Designing a nanobody against tubulin-specific chaperone A

The target is tubulin-specific chaperone A from Trichonephila clavata: MSKEILVVLNRKRGSVKTQLTRIKDFINNPDEKDKIKLELKMDTLKSLRIKLSDIRNEYYEVVTKESDLEPLELEILDLEDDCEDIQSSSMEKFAELSQLL

The starting nanobody, numbered sequentially like the target, is: QVQLVESGGGLVQPGGSLRLSCAASGFTFSDYAMAWFRQAPGKEREGVSWLSTSGRHSTYVDSVKDRFTISRHNANNTVYLQMNMLKPEDTAIYYCAAFDVGPGAPGPGELYYWGQGTQVTVSS

Predicted complex (target, then binder):
């Protein structure tokens, strides 16, 4: 277990955050009406939620000092909240696009 | 110039309350997780409370749960520690800490910023 593994995990968490922001921007764009693209973003969100769970578990394996683990766990919780918000917004947009017919 | 400046410490009787403040400058406050640590004479510095960058999630060492509350006000670059039902064992120097938890950060242990501390003394 090395500092190098922790750096990689921090970068993976940052990548998840960036991808969540991109999905959020897509959903909030009222000019974006492509239902197939939305379904792809919803699939990406599912993958990102799994990646967050994996990152959390890997933090437990590599970070032994509890005071170093706490801020990392809290950041995972922030991202999980973001996932819940984005999932709710995506389902709402999907329903809206399905009713335009 | 990164600075963390604690205030609000002092002498208080057992059962009393204090509110610590930590004013931050020189970095993007909303990108940092915030924490309070404390150190009593002759003891190791210990974590007291941690707060996520958004302020939505917090945790505490067991000995202060239900008595201490951490919060942050990102618009004012300030983190707080409300300390209620104070006990003599809470006597310590309290330090504000900032952790860079951004995507490029190597980890909390390598990119700390620390305040100079504020003394809290709980005595009758």

All structures here, and all gains, losses and ties in binding, are computed estimates rather than measurements.

The first edit is S52R. Binder Ser52, in CDR2, lies against target Leu74 and hydrogen-bonds to Asp78. The variant is predicted to perform far worse than the starting design, which remains the running best. No reliable binding pose emerges. Arginine complements aspartate in charge, but it is probably too long for this close approach to the helix.

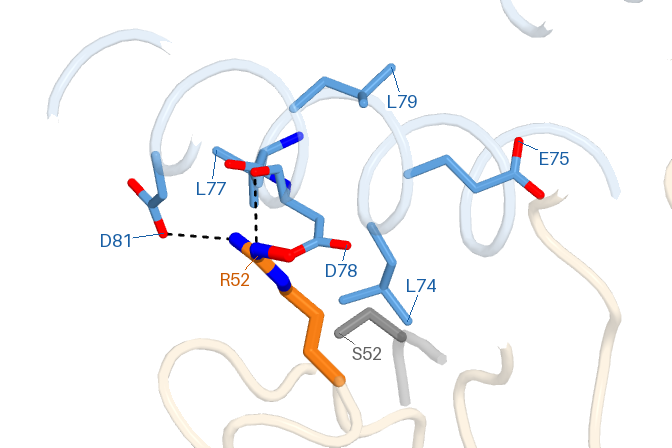
S52R near target Leu74, Glu75 and Asp78, with the old side chain gray, the new one orange and target residues blue. Only one of the repeated predictions is pictured each time, with dashes for its possible hydrogen bonds; the text follows the consensus of the predictions, so the two can differ.

S58T changes a CDR2 serine that only grazes target Leu74. The model estimates that binding is essentially unchanged, and Ser58 stays. Threonine makes the same marginal contact, so its extra methyl group seems to matter little.

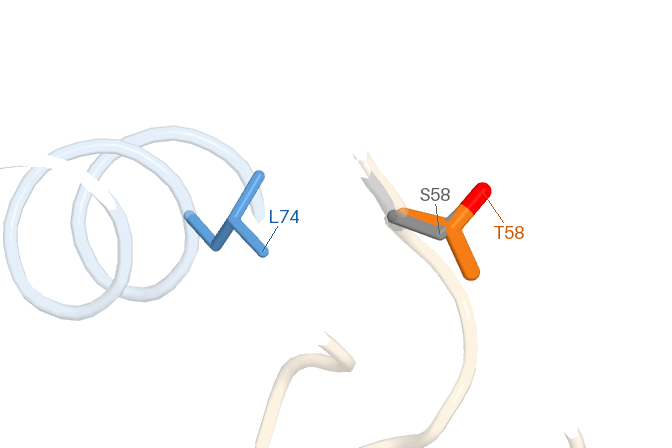
S58T beside target Leu74.

L51F replaces another CDR2 residue that hardly reaches target Leu74. If this edit were made, binding would probably be severely compromised. The complex cannot be modelled with confidence. Since Leu51 offers the target so little, the bulky ring may instead disturb the packing that supports the loop.

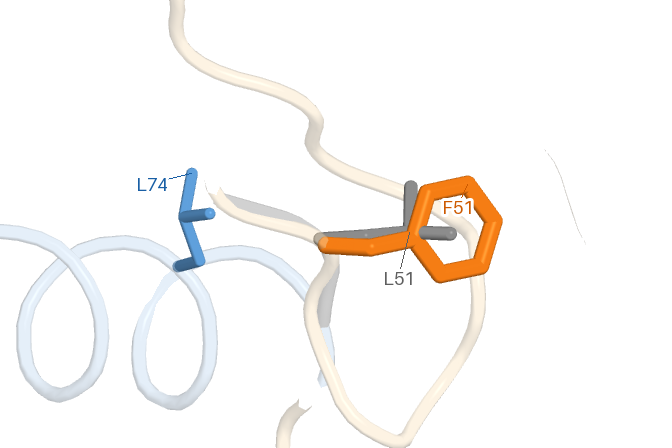
L51F near target Leu74, with the variant superimposed on the earlier design's pose.

S52R/P103K changes both the serine that meets target Leu74 and Asp78 and a CDR3 proline that rests on target Gly14. In the prediction, the pair appears to compromise binding badly. Again there is no dependable pose. S52R alone does the same, so little can be learned about Lys103.

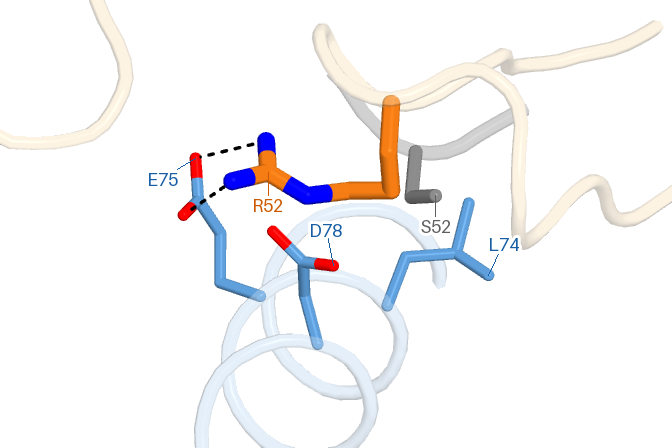
The S52R edit of this pair, with target Leu74, Glu75 and Asp78.

V101N/A105G alters two CDR3 residues. Val101 contacts target Glu75 and makes a backbone hydrogen bond to Arg13, while Ala105 makes one to target Asn10. In simulations of the complex, the variant is predicted to bind more favorably, and it becomes the running best. The contacts do not explain the gain: both new residues only brush those partners, and binder Thr53 and Arg56 lose some packing. A more polar, flexible loop may settle more comfortably, but neither edit can be credited alone.

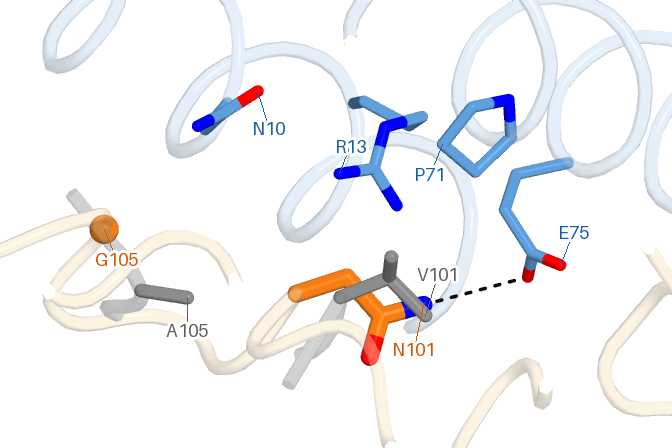
V101N/A105G with target Asn10, Arg13, Pro71 and Glu75.

H57Y replaces a CDR2 histidine that packs against target Leu74, Leu77, Asp78 and Asp81 and hydrogen-bonds to Asp81. With this edit, the predicted interaction is greatly undermined. Tyrosine keeps all the same contacts, so they do not account for the loss. The smaller imidazole ring may simply suit this acidic surface better.

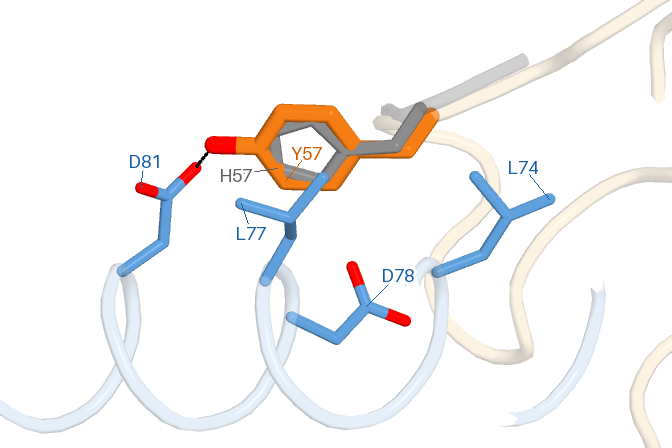
H57Y with target Leu74, Leu77, Asp78 and Asp81.

S54R/R56S swaps two CDR2 residues. Ser54 hydrogen-bonds to target Asp78 through both backbone and side chain, and Arg56 forms salt bridges with Asp78, Asp81 and Asp82. The variant is expected to perform worse than the running best. Arg54 still bonds to Asp78 and pairs with Asp82 and Asp85, but Ser56 scarcely reaches the target. The net charge is the same, which suggests that the placement of the side chains matters.

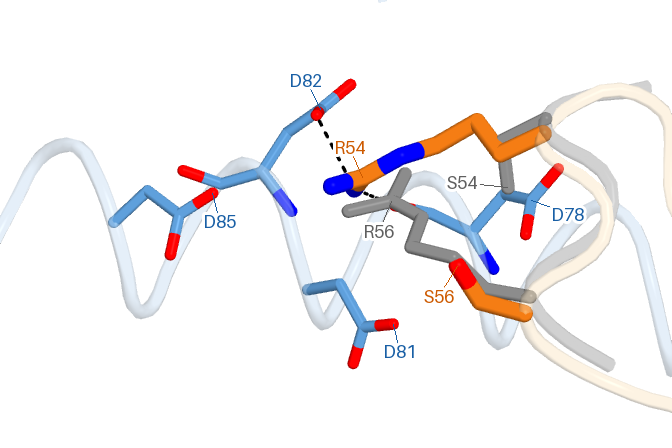
S54R/R56S with target Asp78, Asp81, Asp82 and Asp85.

L51I returns to the leucine at the fringe of target Leu74. The model estimates that it boosts binding, and it joins V101N/A105G in the running best. Ile51 itself remains marginal. However, binder Thr53 regains packing on Glu75 and a hydrogen bond to Asp78, and Arg56 packs on Asp78 again, although His57 loses its packing on Leu74. A compact, beta-branched side chain may support the loop in a way that phenylalanine cannot.

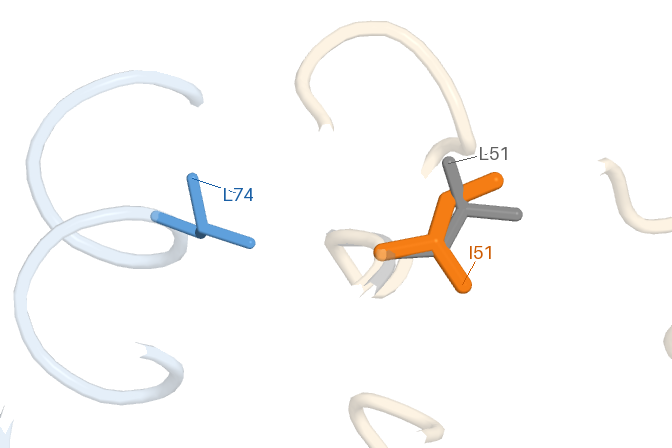
L51I beside target Leu74.

T53Q lengthens a CDR2 residue that packs against target Glu75 and hydrogen-bonds to both Glu75 and Asp78. If it were made, binding would probably be weakened. Glutamine keeps the packing and makes a backbone bond to Asp78, but the bonds to Glu75 disappear. New contacts from binder Arg56 and His57 evidently do not compensate. A short hydroxyl side chain seems better placed to serve both carboxylates.

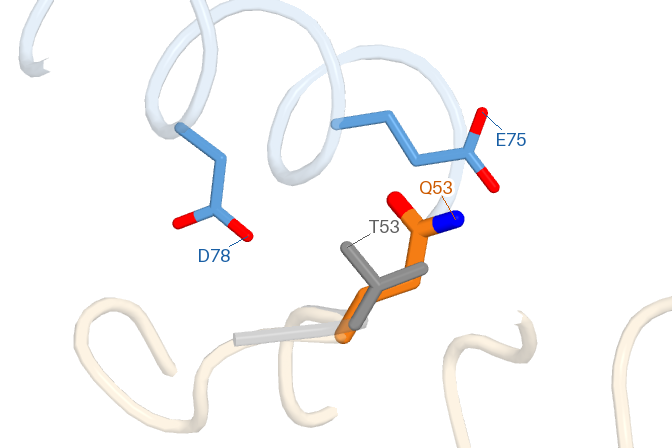
T53Q with target Glu75 and Asp78.

S54K puts lysine in place of the serine that bonds twice to target Asp78. Computationally, it appears to impair binding. Lys54 gains a salt bridge to Asp82 but gives up both bonds, and binder Thr53 and Arg56 each lose a contact with Asp78. One ion pair is probably poor payment for loosening this network.

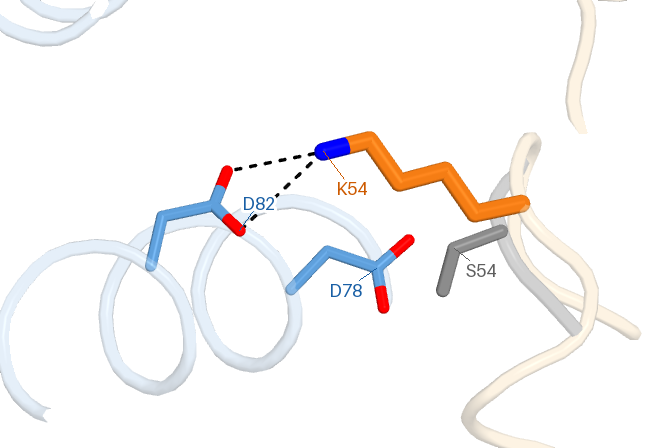
S54K with target Asp78 and Asp82.

W50R replaces the CDR2 tryptophan that covers target Ser67, Glu70 and Pro71 and hydrogen-bonds to the Ser67 backbone. In the modelled complex, the variant binds much less favorably than the running best. Arg50 makes only a salt bridge to Glu70. A few polar contacts form elsewhere, but binder Phe37, Arg56 and His57 all lose packing. The broad indole ring likely provides a fit against the helix that a flexible, charged chain cannot.

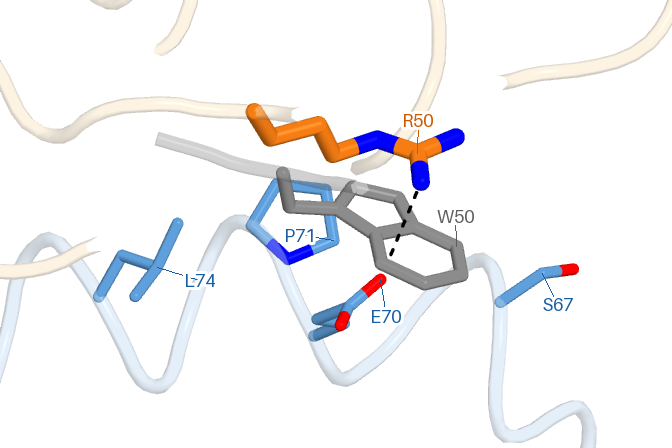
W50R with target Ser67, Glu70, Pro71 and Leu74.

R56Y/Y112H edits two loops. Arg56 forms salt bridges with target Asp78 and Asp82, while Tyr112, in CDR3, rests on target Ser67 and bonds to its backbone. Together, the edits are predicted to undermine the interaction severely. Tyr56 only skims Asp81, His112 has no lasting contact, and the pose shifts. Binder Glu110 gains a salt bridge to Lys3, but Phe99 and Leu111 lose packing. Anchors at both ends of the acidic stretch are gone, and either loss could be responsible.

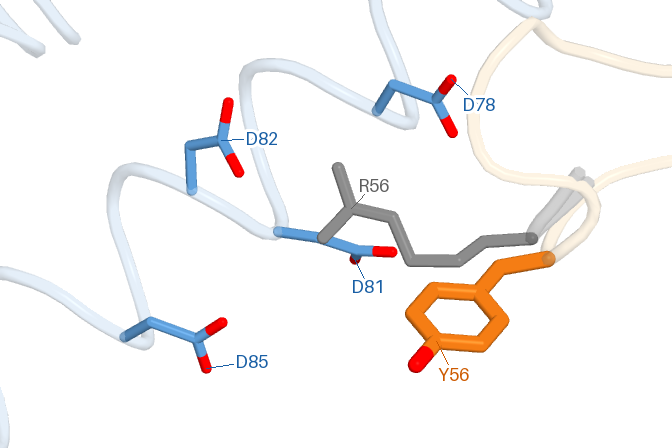
The R56Y edit of this pair, with target Asp78, Asp81, Asp82 and Asp85.

T53S removes a methyl group from the threonine that engages target Glu75 and Asp78. The variant is predicted to perform better than the running best and takes its place. Ser53 keeps every hydrogen bond, and although it no longer packs on Glu75, binder Ala33 now does. The hydroxyl appears to be the useful part, and dropping the methyl may let the surfaces fit more closely.

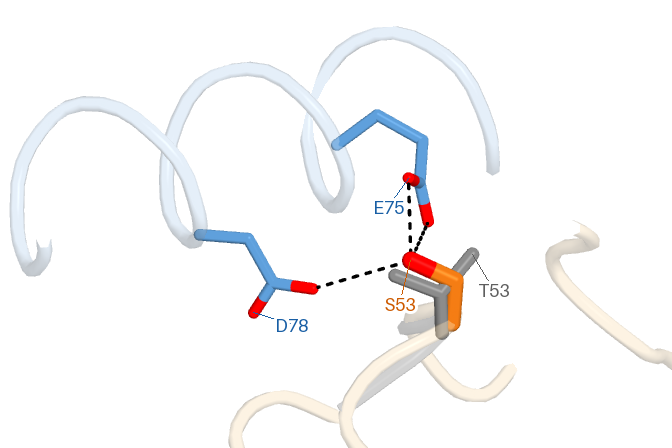
T53S with target Glu75 and Asp78.

A33G/L111K changes Ala33 in CDR1, which contacts target Pro71 and Glu75, and Leu111 in CDR3, which contacts target Leu6 and Asp68. The model estimates that the pair sharply diminishes binding. Gly33 hardly reaches Glu75, and Lys111 keeps only the Asp68 contact. Binder Phe99 loses its packing on Asp68, Pro103 leaves Val7, and Asn101 loses a hydrogen bond it had by now formed with Asn10. Both edits remove nonpolar packing, a plausible cause, though their shares cannot be separated.

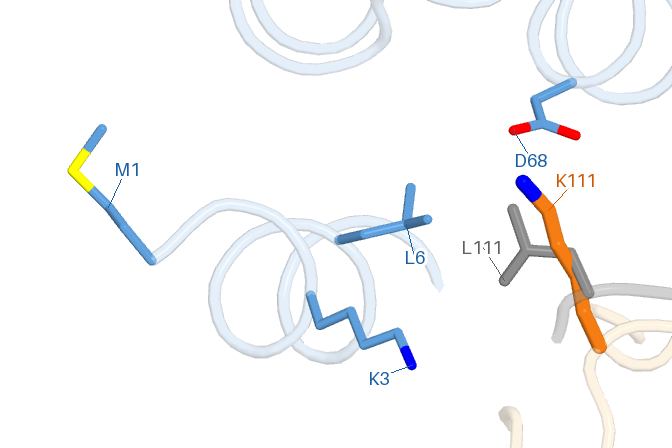
The L111K edit of this pair, with target Met1, Lys3, Leu6 and Asp68.

S54N places a somewhat larger polar group where serine bonds to target Asp78. If it were made, binding would probably suffer. Asn54 retains both hydrogen bonds and adds packing, but binder Arg56 abandons Asp78 and gains salt bridges to Asp81 and Asp85. As with lysine, a larger residue here seems to disturb the arrangement of its neighbors around Asp78.

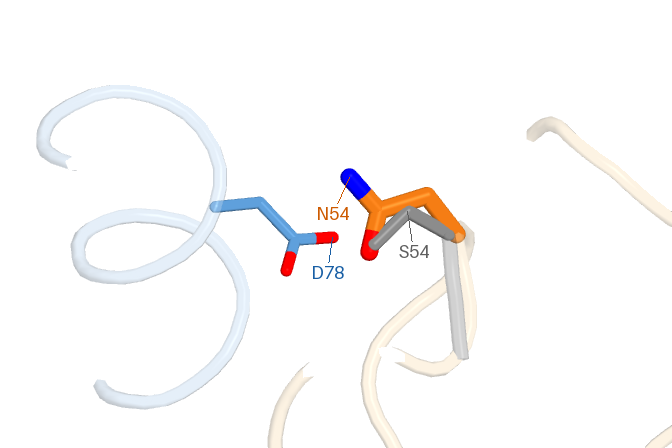
S54N beside target Asp78.

S53G/N101H replaces Ser53, which bonds to target Glu75 and Asp78, and Asn101, which touches target Leu6 and bonds to Asn10. In the calculation, the pair appears to reduce binding. Gly53 can offer only backbone bonds, and His101 lies against Glu75 instead. Binder Arg56 gains a salt bridge to Asp85, but Pro103 and Gly107 lose hold of Val7 and Lys3. The missing hydroxyl, the loosened CDR3 or both could explain the decline.

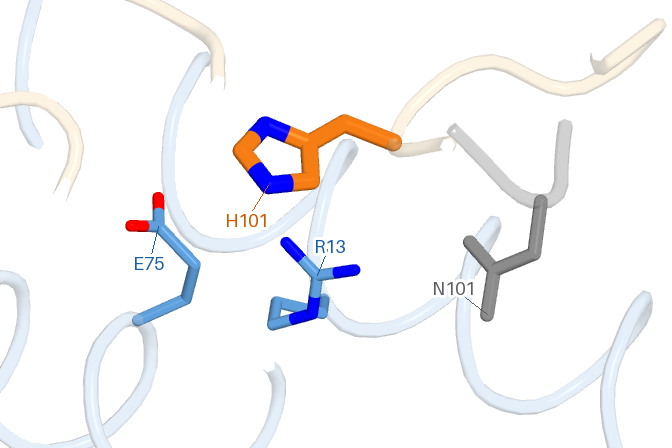
The N101H edit of this pair near target Arg13 and Glu75, with the old binder superimposed on the new pose.

The best design overall carries L51I, T53S, V101N and A105G. It is predicted to bind far better than the starting nanobody, with a confidently modelled interface. Its sequence is: QVQLVESGGGLVQPGGSLRLSCAASGFTFSDYAMAWFRQAPGKEREGVSWISSSGRHSTYVDSVKDRFTISRHNANNTVYLQMNMLKPEDTAIYYCAAFDNGPGGPGPGELYYWGQGTQVTVSS

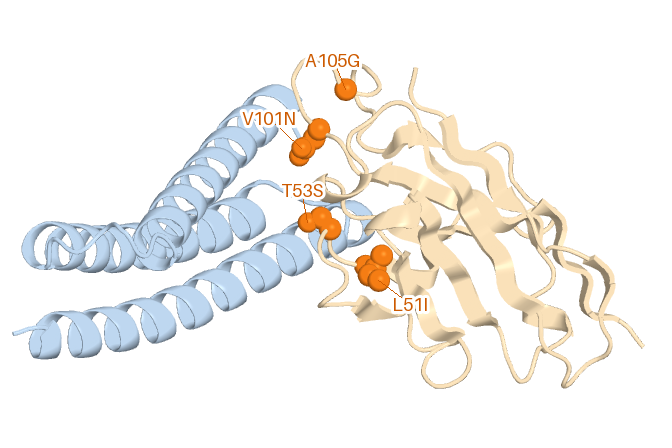
The final complex, with the target pale blue, the binder pale orange and the side chains that differ from the start as orange spheres.

Against this target, the predictions favor a CDR2 that meets Glu75 and Asp78 with small hydroxyl side chains. Serines at binder positions 52, 53 and 54 fill that role, while Arg56 reaches target Asp78 and Asp82, and His57 covers Leu74 and Leu77 and bonds to Asp81. Isoleucine at binder position 51 seems to support this arrangement indirectly.

Around target Ser67 to Leu72, the favored design relies largely on packing from binder Trp50, Ala33, Phe37, Phe99, Leu111 and Tyr112, of which only Trp50 is tested alone. CDR3, carrying Asn101 and Gly105, also reaches the target's N-terminal helix at Lys3, Leu6, Val7 and Asn10.

The predictions argue against longer side chains at binder positions 52 to 54, larger rings at 51 or 57, and variants that give up Arg56 or the nonpolar packing. Although the surface is acidic, every variant that introduces an arginine or lysine is predicted to bind worse, so close fit and well-placed hydrogen bonds appear to count for more than added positive charge.